# Tuning a nanobody against a cold-shock protein

The starting design is a 126-residue nanobody that lies across the exposed β-sheet of a cold-shock protein, using all three CDRs and some framework.

Target sequence: MANGTVKFFNQDKGFGFITPDDGGQDVFVHVSAVQGSTPLRDGQKVSYDLGQDRKTGKSKAENVRAI

Starting binder: QVQLVESGGGLVQAGGSLRLSCAVSGRLSDILSMGWFRQAPGKEREFVATIYVEGGITLYADSVKGRFTISRDTAKNMVFLQMNSLKIEDTALYYCAVEALEGGNYSSPDDIYDYWGQGTQVTVSS

Structure prediction before any mutation:
């Protein structure tokens, strides 16, 4: 589990990026990985699990929650 | 028809530099990302670098951070990989790849299509 801040979230396209609190590269988030009913917004603080896209090996966020 | 054409590979001494180019032609819906992957003989293909069209966000594999820089030319649908401080371990076939959104939205992961080039060989010698 990691914490971060939503850098941006494009509601129309269903994806965005999270800036990790610990530093490091921004992390891709797809809308399907967002828990609960609260829409993500730019600047929203979140917790998430760091996963990998199986076809590309790129990092992605999973189980994303507003905090 | 979508075509991805890589160029710029070759033989280079360790410590040297190369710049890879990828030209994307044909009809694509919305491009999500453009990037580079590589595969050495007997190994699985691995992620190298990607640039996301929205936001201009660049991502790198740990093994290339600080040595490789990805960039794009938005007017020409081209993506580039500047490779500096090359190591023997960087020897591989380098593929350009594009992720595109079918229909302009992707509320499902299944709406993302992957397009791949044929690859360009990079060989780093001691």
């Amino acid at each position: 589990m990691a914490n971060g801040t939503v850098k941006f979230f494009n509601q129309d396209k269903g994806f965005g990026f999270i800036t990790p609190d610990d530093g490091g590269q921004d992390v891709f988030v797809h809308v399907s990985a967002v828990q609960g009913s609260t829409p993500l917004r730019d600047g929203q603080k979140v917790s998430y699990d760091l996963g990998q896209d199986r076809k590309t090996g790129k990092s992605k966020a999973e189980n994303v929650r507003a905090i | 028809q979508v075509q991805l054409v890589e160029s710029g590979g070759g033989l280079v001494q360790a410590g040297g530099s190369l710049r890879l180019s990828c030209a994307v032609s044909g009809r694509l819906s919305d491009i999500l990302s453009m990037g580079w992957f590589r595969q050495a003989p007997g190994k699985e293909r691995e992620f190298v670098a990607t640039i996301y069209v929205e936001g201009g966000i660049t991502l790198y594999a740990d093994s290339v951070k600080g040595r490789f820089t990805i960039s794009r030319d938005t007017a020409k649908n081209m993506v580039f990989l500047q490779m500096n401080s090359l190591k023997i371990e960087d020897t591989a076939l380098y593929y350009c790849a594009v992720e595109a959104l079918e229909g302009g939205n992707y509320s499902s992961p299944d709406d993302i299509y992957d397009y791949w080039g044929q690859g360009t060989q990079v060989t780093v010698s001691s």

Numbering is sequential along each chain, with no antibody scheme. Binder L32, Y52, E54, I57 and Y106 cover an aromatic patch made of target F8, F15, F17, F28 and H30. Around it, binder D30, E99 and D114 form salt bridges with target K13, K58 and K55, respectively. Every structure here, and every gain, loss or tie, is computed rather than measured.

Each variant is built on, and compared with, the best design so far: the incumbent. Mutations always refer to the binder.

## 1. S33K/E99D

S33K/E99D is flagged for a possible large loss of predicted affinity. In the incumbent, binder S33 in CDR1 grazes target K58, while E99 in CDR3 forms a salt bridge with it. The variant cannot be placed reliably. A shorter acid and a new positive charge could both suit that lysine poorly, but their effects aren't separable. The starting design stays.

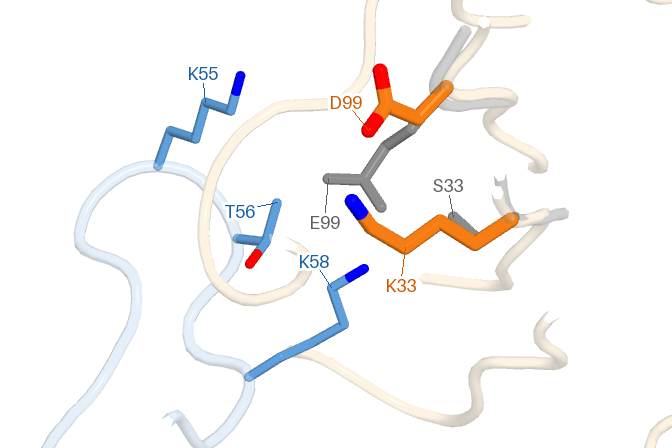
S33K/E99D laid onto the earlier pose, with old side chains gray, new ones orange, and target K55, T56 and K58 blue. Dashes in these pictures mark polar contacts in a single prediction; the text goes by what most predictions agree on, which may be fewer bonds.

## 2. Y106I

Y106I is predicted to bind more tightly than the incumbent and is carried forward. This CDR3 position keeps its backbone hydrogen bonds to target K13 and H30 and its packing against F15 and H30, and now also reaches target F28. Elsewhere, binder I57 meets target K7, and binder D110 pairs with target K60, though near the like-charged D53. Binder D30 and E99 lose their salt bridges, and binder T50 leaves target K58. The benefit may come from this wider resettling as much as from isoleucine itself.

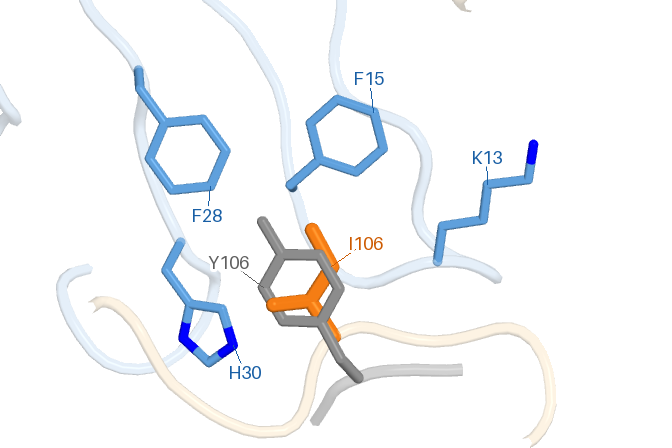
Y106I with target K13, F15, F28 and H30.

## 3. A100K

A100K is probably a neutral change for modelled binding. Neither side chain makes lasting contact with the target from this CDR3 position, so the added charge presumably has nothing to act on. Alanine stays.

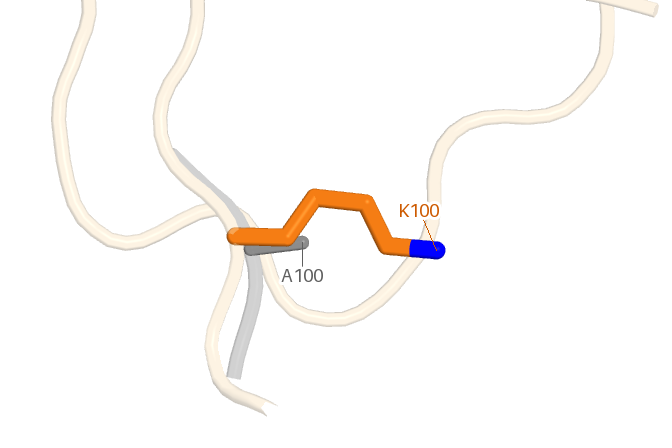
A100K, with no target residue near enough to draw.

## 4. E54V

E54V raises a flag for a possible steep drop in computed affinity. The CDR2 glutamate rests against target F8, N10 and F15, hydrogen-bonds to N10 and, in this incumbent, pairs with target K13. Valine yields no dependable pose, plausibly because it is shorter and can make neither polar interaction. It is discarded.

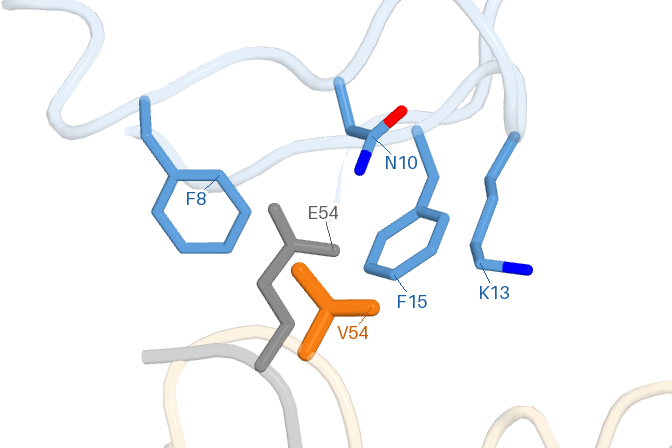
E54V with target F8, N10, K13 and F15.

## 5. I57L

I57L is expected to bind far more loosely than the incumbent and is dropped. The CDR2 isoleucine lies against target K7, F8 and F17, whereas the leucine variant has no trustworthy placement. Since the two are equal in size and similarly hydrophobic, the site seems to care where the side chain branches.

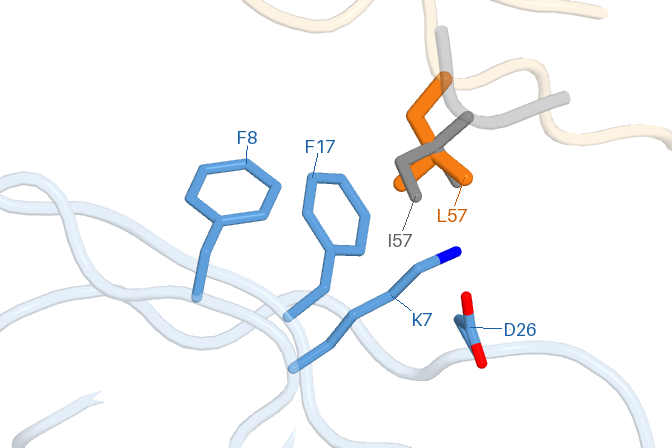
I57L with target K7, F8, F17 and D26.

## 6. T58D

T58D probably makes no difference to predicted binding. Threonine and aspartate both only brush target Q25, which suggests that this CDR2 position contributes little despite its sensitive neighbour. The incumbent stands.

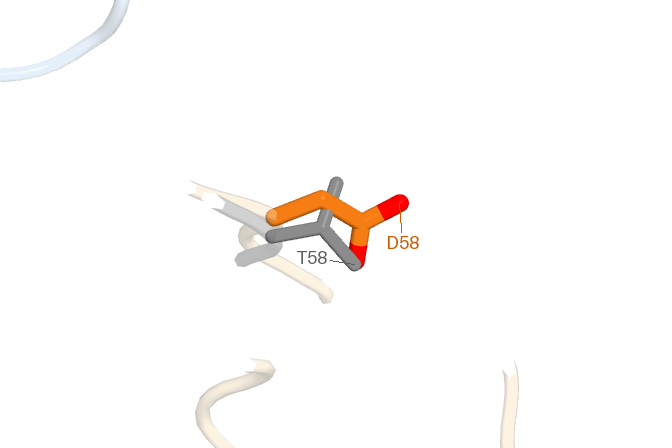
T58D, with no target residue within drawing range.

## 7. L32V

L32V is flagged as a possible loss of modelled affinity. Both CDR1 side chains touch target F15, but the surroundings shift. Binder Y52 gains contact with that ring as binder E54 loses it. Target K58 gives up a hydrogen bond to binder Y52 and a salt bridge to binder D111, gaining a bond to the backbone of binder Y60. The shorter valine may force a poorer seating, and leucine stays.

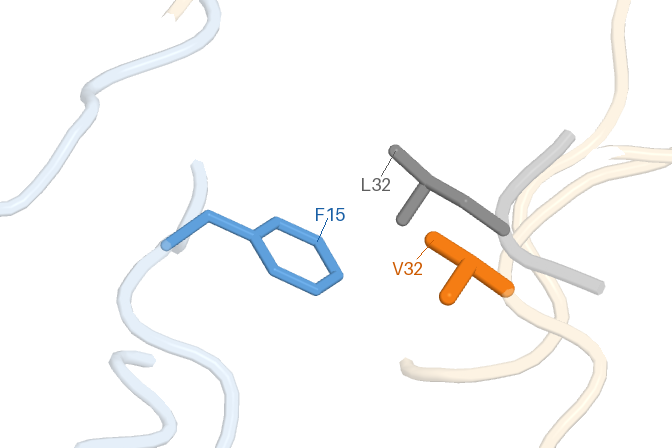
L32V beside target F15.

## 8. D114V

D114V is computed to be a likely tighter binder and becomes the incumbent. By now the CDR3 aspartate has lost its original salt bridge and has no stable partner. Valine packs against target K55 and T56, probably using the lysine's hydrocarbon stem and the threonine's methyl group.

Binder E99 also recovers its salt bridge to target K58, binder F37 reaches that same lysine, and binder L32 reaches target F28. In exchange, binder I57 leaves target K7, and binder I106 loses its packing with target F15 and its backbone bond to target K13.

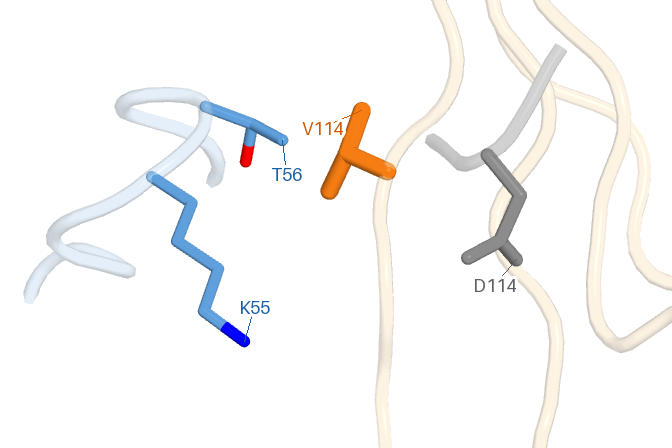
D114V with target K55 and T56.

## 9. P109L/I112L

P109L/I112L is probably a worse binder, going by the prediction, and is not kept. In CDR3, P109 only skims target H30, S32 and K55, while leucine there packs against target F28 and H30. Binder position 112 keeps its backbone bond to target K55 but loses target F28. Trading that contact, or giving up proline's rigidity, could be the cost, but neither mutation is tested alone.

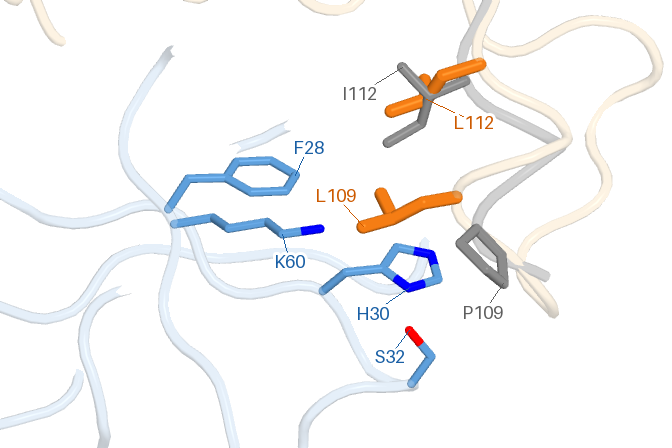
P109L/I112L with target F28, H30, S32 and K60.

## 10. I57H

I57H draws a flag for a possible major loss of predicted affinity. Histidine retains isoleucine's contacts with target F8 and F17, adds target K7 and D26, and hydrogen-bonds to D26. Binder I106 meanwhile loses its backbone bond to target H30. These contacts don't explain so large a drop, though a flat, polar ring may fit the phenylalanines poorly. Isoleucine stays.

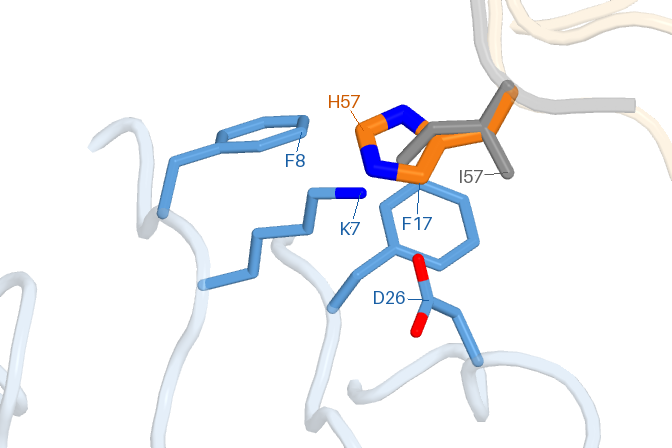
I57H with target K7, F8, F17 and D26.

## 11. L101F/I106Y

L101F/I106Y is modelled as likely tighter than the incumbent, and both mutations go forward. Binder position 101 in CDR3 switches from target K13 to F15, bringing two aromatic rings together. The restored tyrosine keeps the packing with target K13 and the backbone bond to H30, but not isoleucine's contact with target G14. Binder I112 also leaves target F28. The aromatic pairing is a tempting explanation, especially as isoleucine beat tyrosine earlier, but the background has changed and L101F isn't isolated.

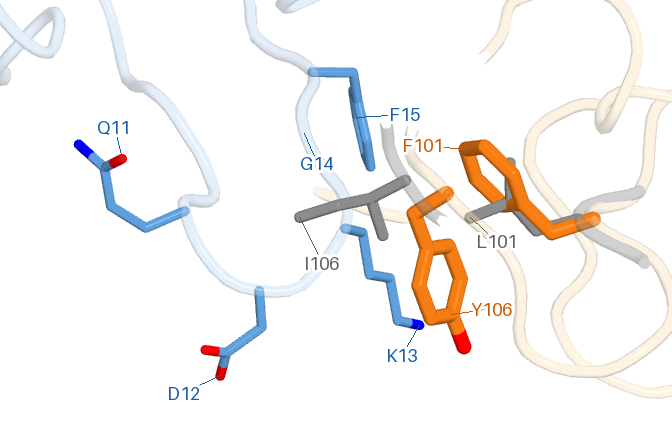
L101F/I106Y with target Q11, D12, K13, G14 and F15.

## 12. L59E/Y106F

L59E/Y106F is predicted to be a much worse binder and is rejected. Binder position 59 in CDR2 trades packing against target Q25 for hydrogen bonds to target S59, including its backbone. Binder F106 keeps tyrosine's contacts. Further off, binder T50 replaces binder F37 against target K58, and binder V114 loses target K55 and T56. The glutamate may pull the interface out of register, though the missing tyrosine hydroxyl could also matter.

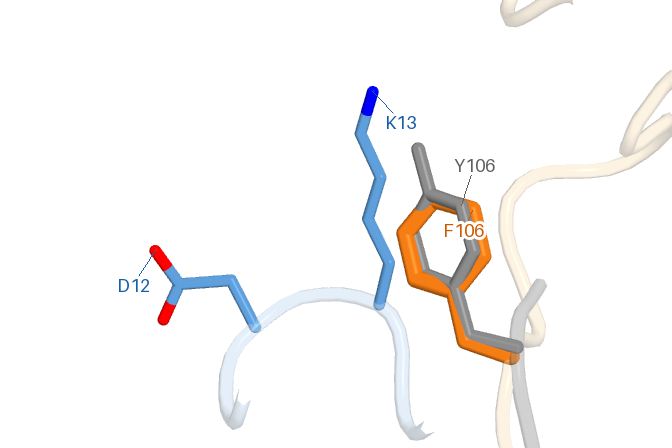
Y106F with target D12 and K13.

## 13. Y113W

Y113W registers as a possible no-op for computed affinity. Neither ring holds a persistent target contact from this CDR3 position. Binder F101 picks up target K13 without evident benefit, so tyrosine stays.

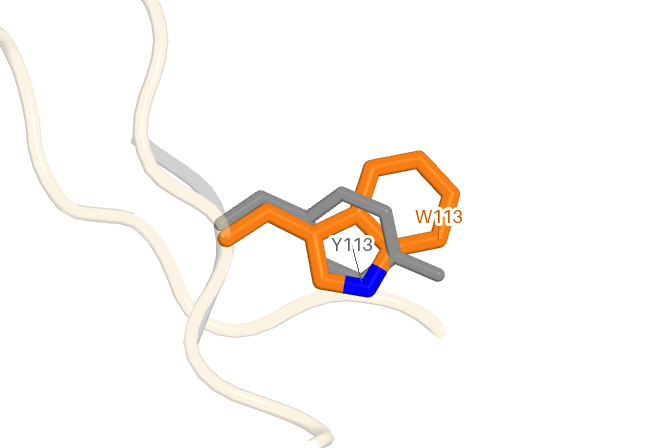
Y113W, with no target residue close enough to show.

## 14. I57T

I57T is expected to bind more loosely than the incumbent and is set aside. Threonine holds on to target F17 but loses F8. It shares isoleucine's β-branch while being smaller and more polar, which may explain why it suffers, yet less than leucine or histidine did in their backgrounds.

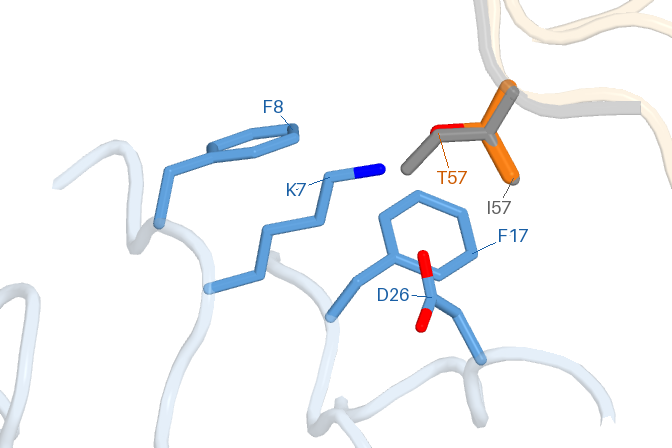
I57T with target K7, F8, F17 and D26.

## 15. D110E

D110E is probably neutral for predicted binding. Either acid in this CDR3 position makes only glancing contact with target K55, so the extra length apparently buys nothing. Binder F101 again gains target K13, and the incumbent is retained.

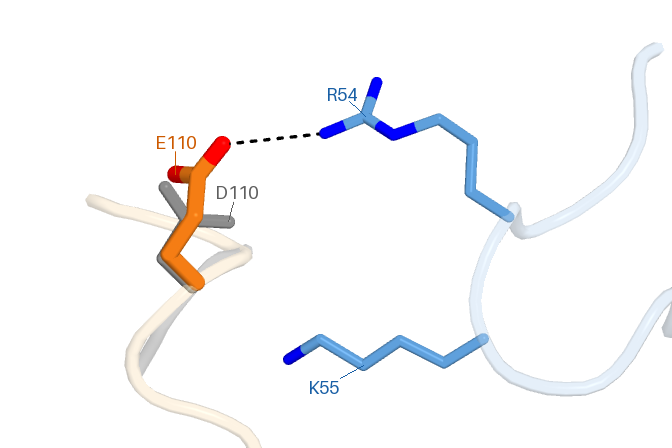
D110E with target R54 and K55.

## 16. E99Y

E99Y is flagged for a possible severe loss of modelled affinity. The glutamate sits near the like-charged target D53 but forms a salt bridge with target K58. Tyrosine removes the charge and adds bulk, and no convincing pose emerges. Since variant 2 improved while losing this bridge, crowding may matter as well as charge. Glutamate stays.

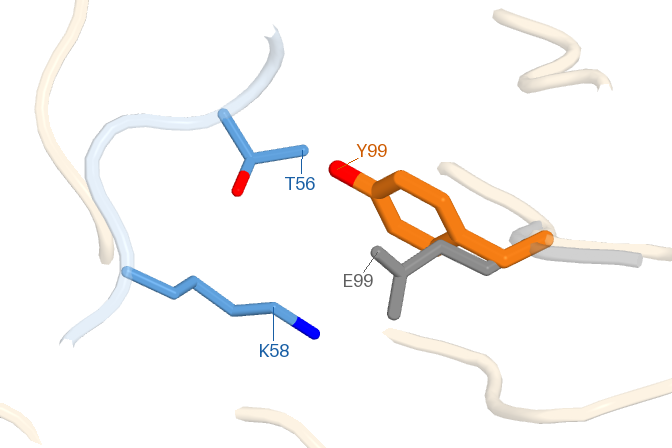
E99Y laid onto the earlier pose, with target T56 and K58.

## 17. E54H/E99S

E54H/E99S is computed to bind far more loosely than the incumbent and is dropped. It replaces both the glutamate that hydrogen-bonds to target N10 while lying against F8 and F15, and the one paired with target K58. The variant has no reliable pose. Losing two polar anchors is a plausible cause, but their shares are unknown.

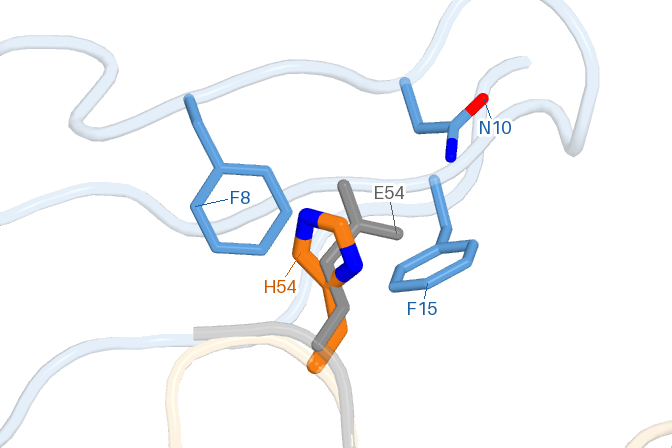
E54H with target F8, N10 and F15.

## The final design and what this target wants

The best design is variant 11, predicted to bind far better than the start, with a confidently modelled interface. Its net mutations are L101F/D114V, since position 106 returns to tyrosine.

Final binder: QVQLVESGGGLVQAGGSLRLSCAVSGRLSDILSMGWFRQAPGKEREFVATIYVEGGITLYADSVKGRFTISRDTAKNMVFLQMNSLKIEDTALYYCAVEAFEGGNYSSPDDIYVYWGQGTQVTVSS

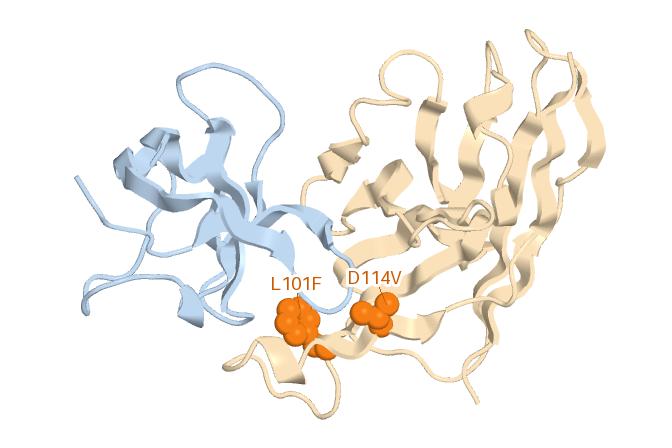
The final complex, with the target pale blue, the binder pale orange and the side chains changed by L101F/D114V as orange spheres.

The predictions favor closely fitted hydrophobic cover for the target's aromatic patch. Binder I57 sits on target F8 and F17, binder Y52 on target F17 and F28, binder L32 on target F15 and F28, and binder F101 on target F15. Shape appears to count: isoleucine beats every replacement tried at 57, and leucine beats valine at 32.

Around that patch, they favor glutamate at binder 54 for target N10 and at binder 99 for target K58, plus a compact hydrophobe at binder 114 against target K55 and T56. Binder L59 rests on target Q25, and binder position 106 offers target H30 a backbone hydrogen bond with each side chain tried.

They argue against replacing either glutamate, assuming that a conservative swap is safe over the aromatic patch, or taking extra hydrogen bonds as proof of progress. The substitutions tried at binder 58, 100, 110 and 113, which have little or no contact with the target, leave predicted binding about where it was.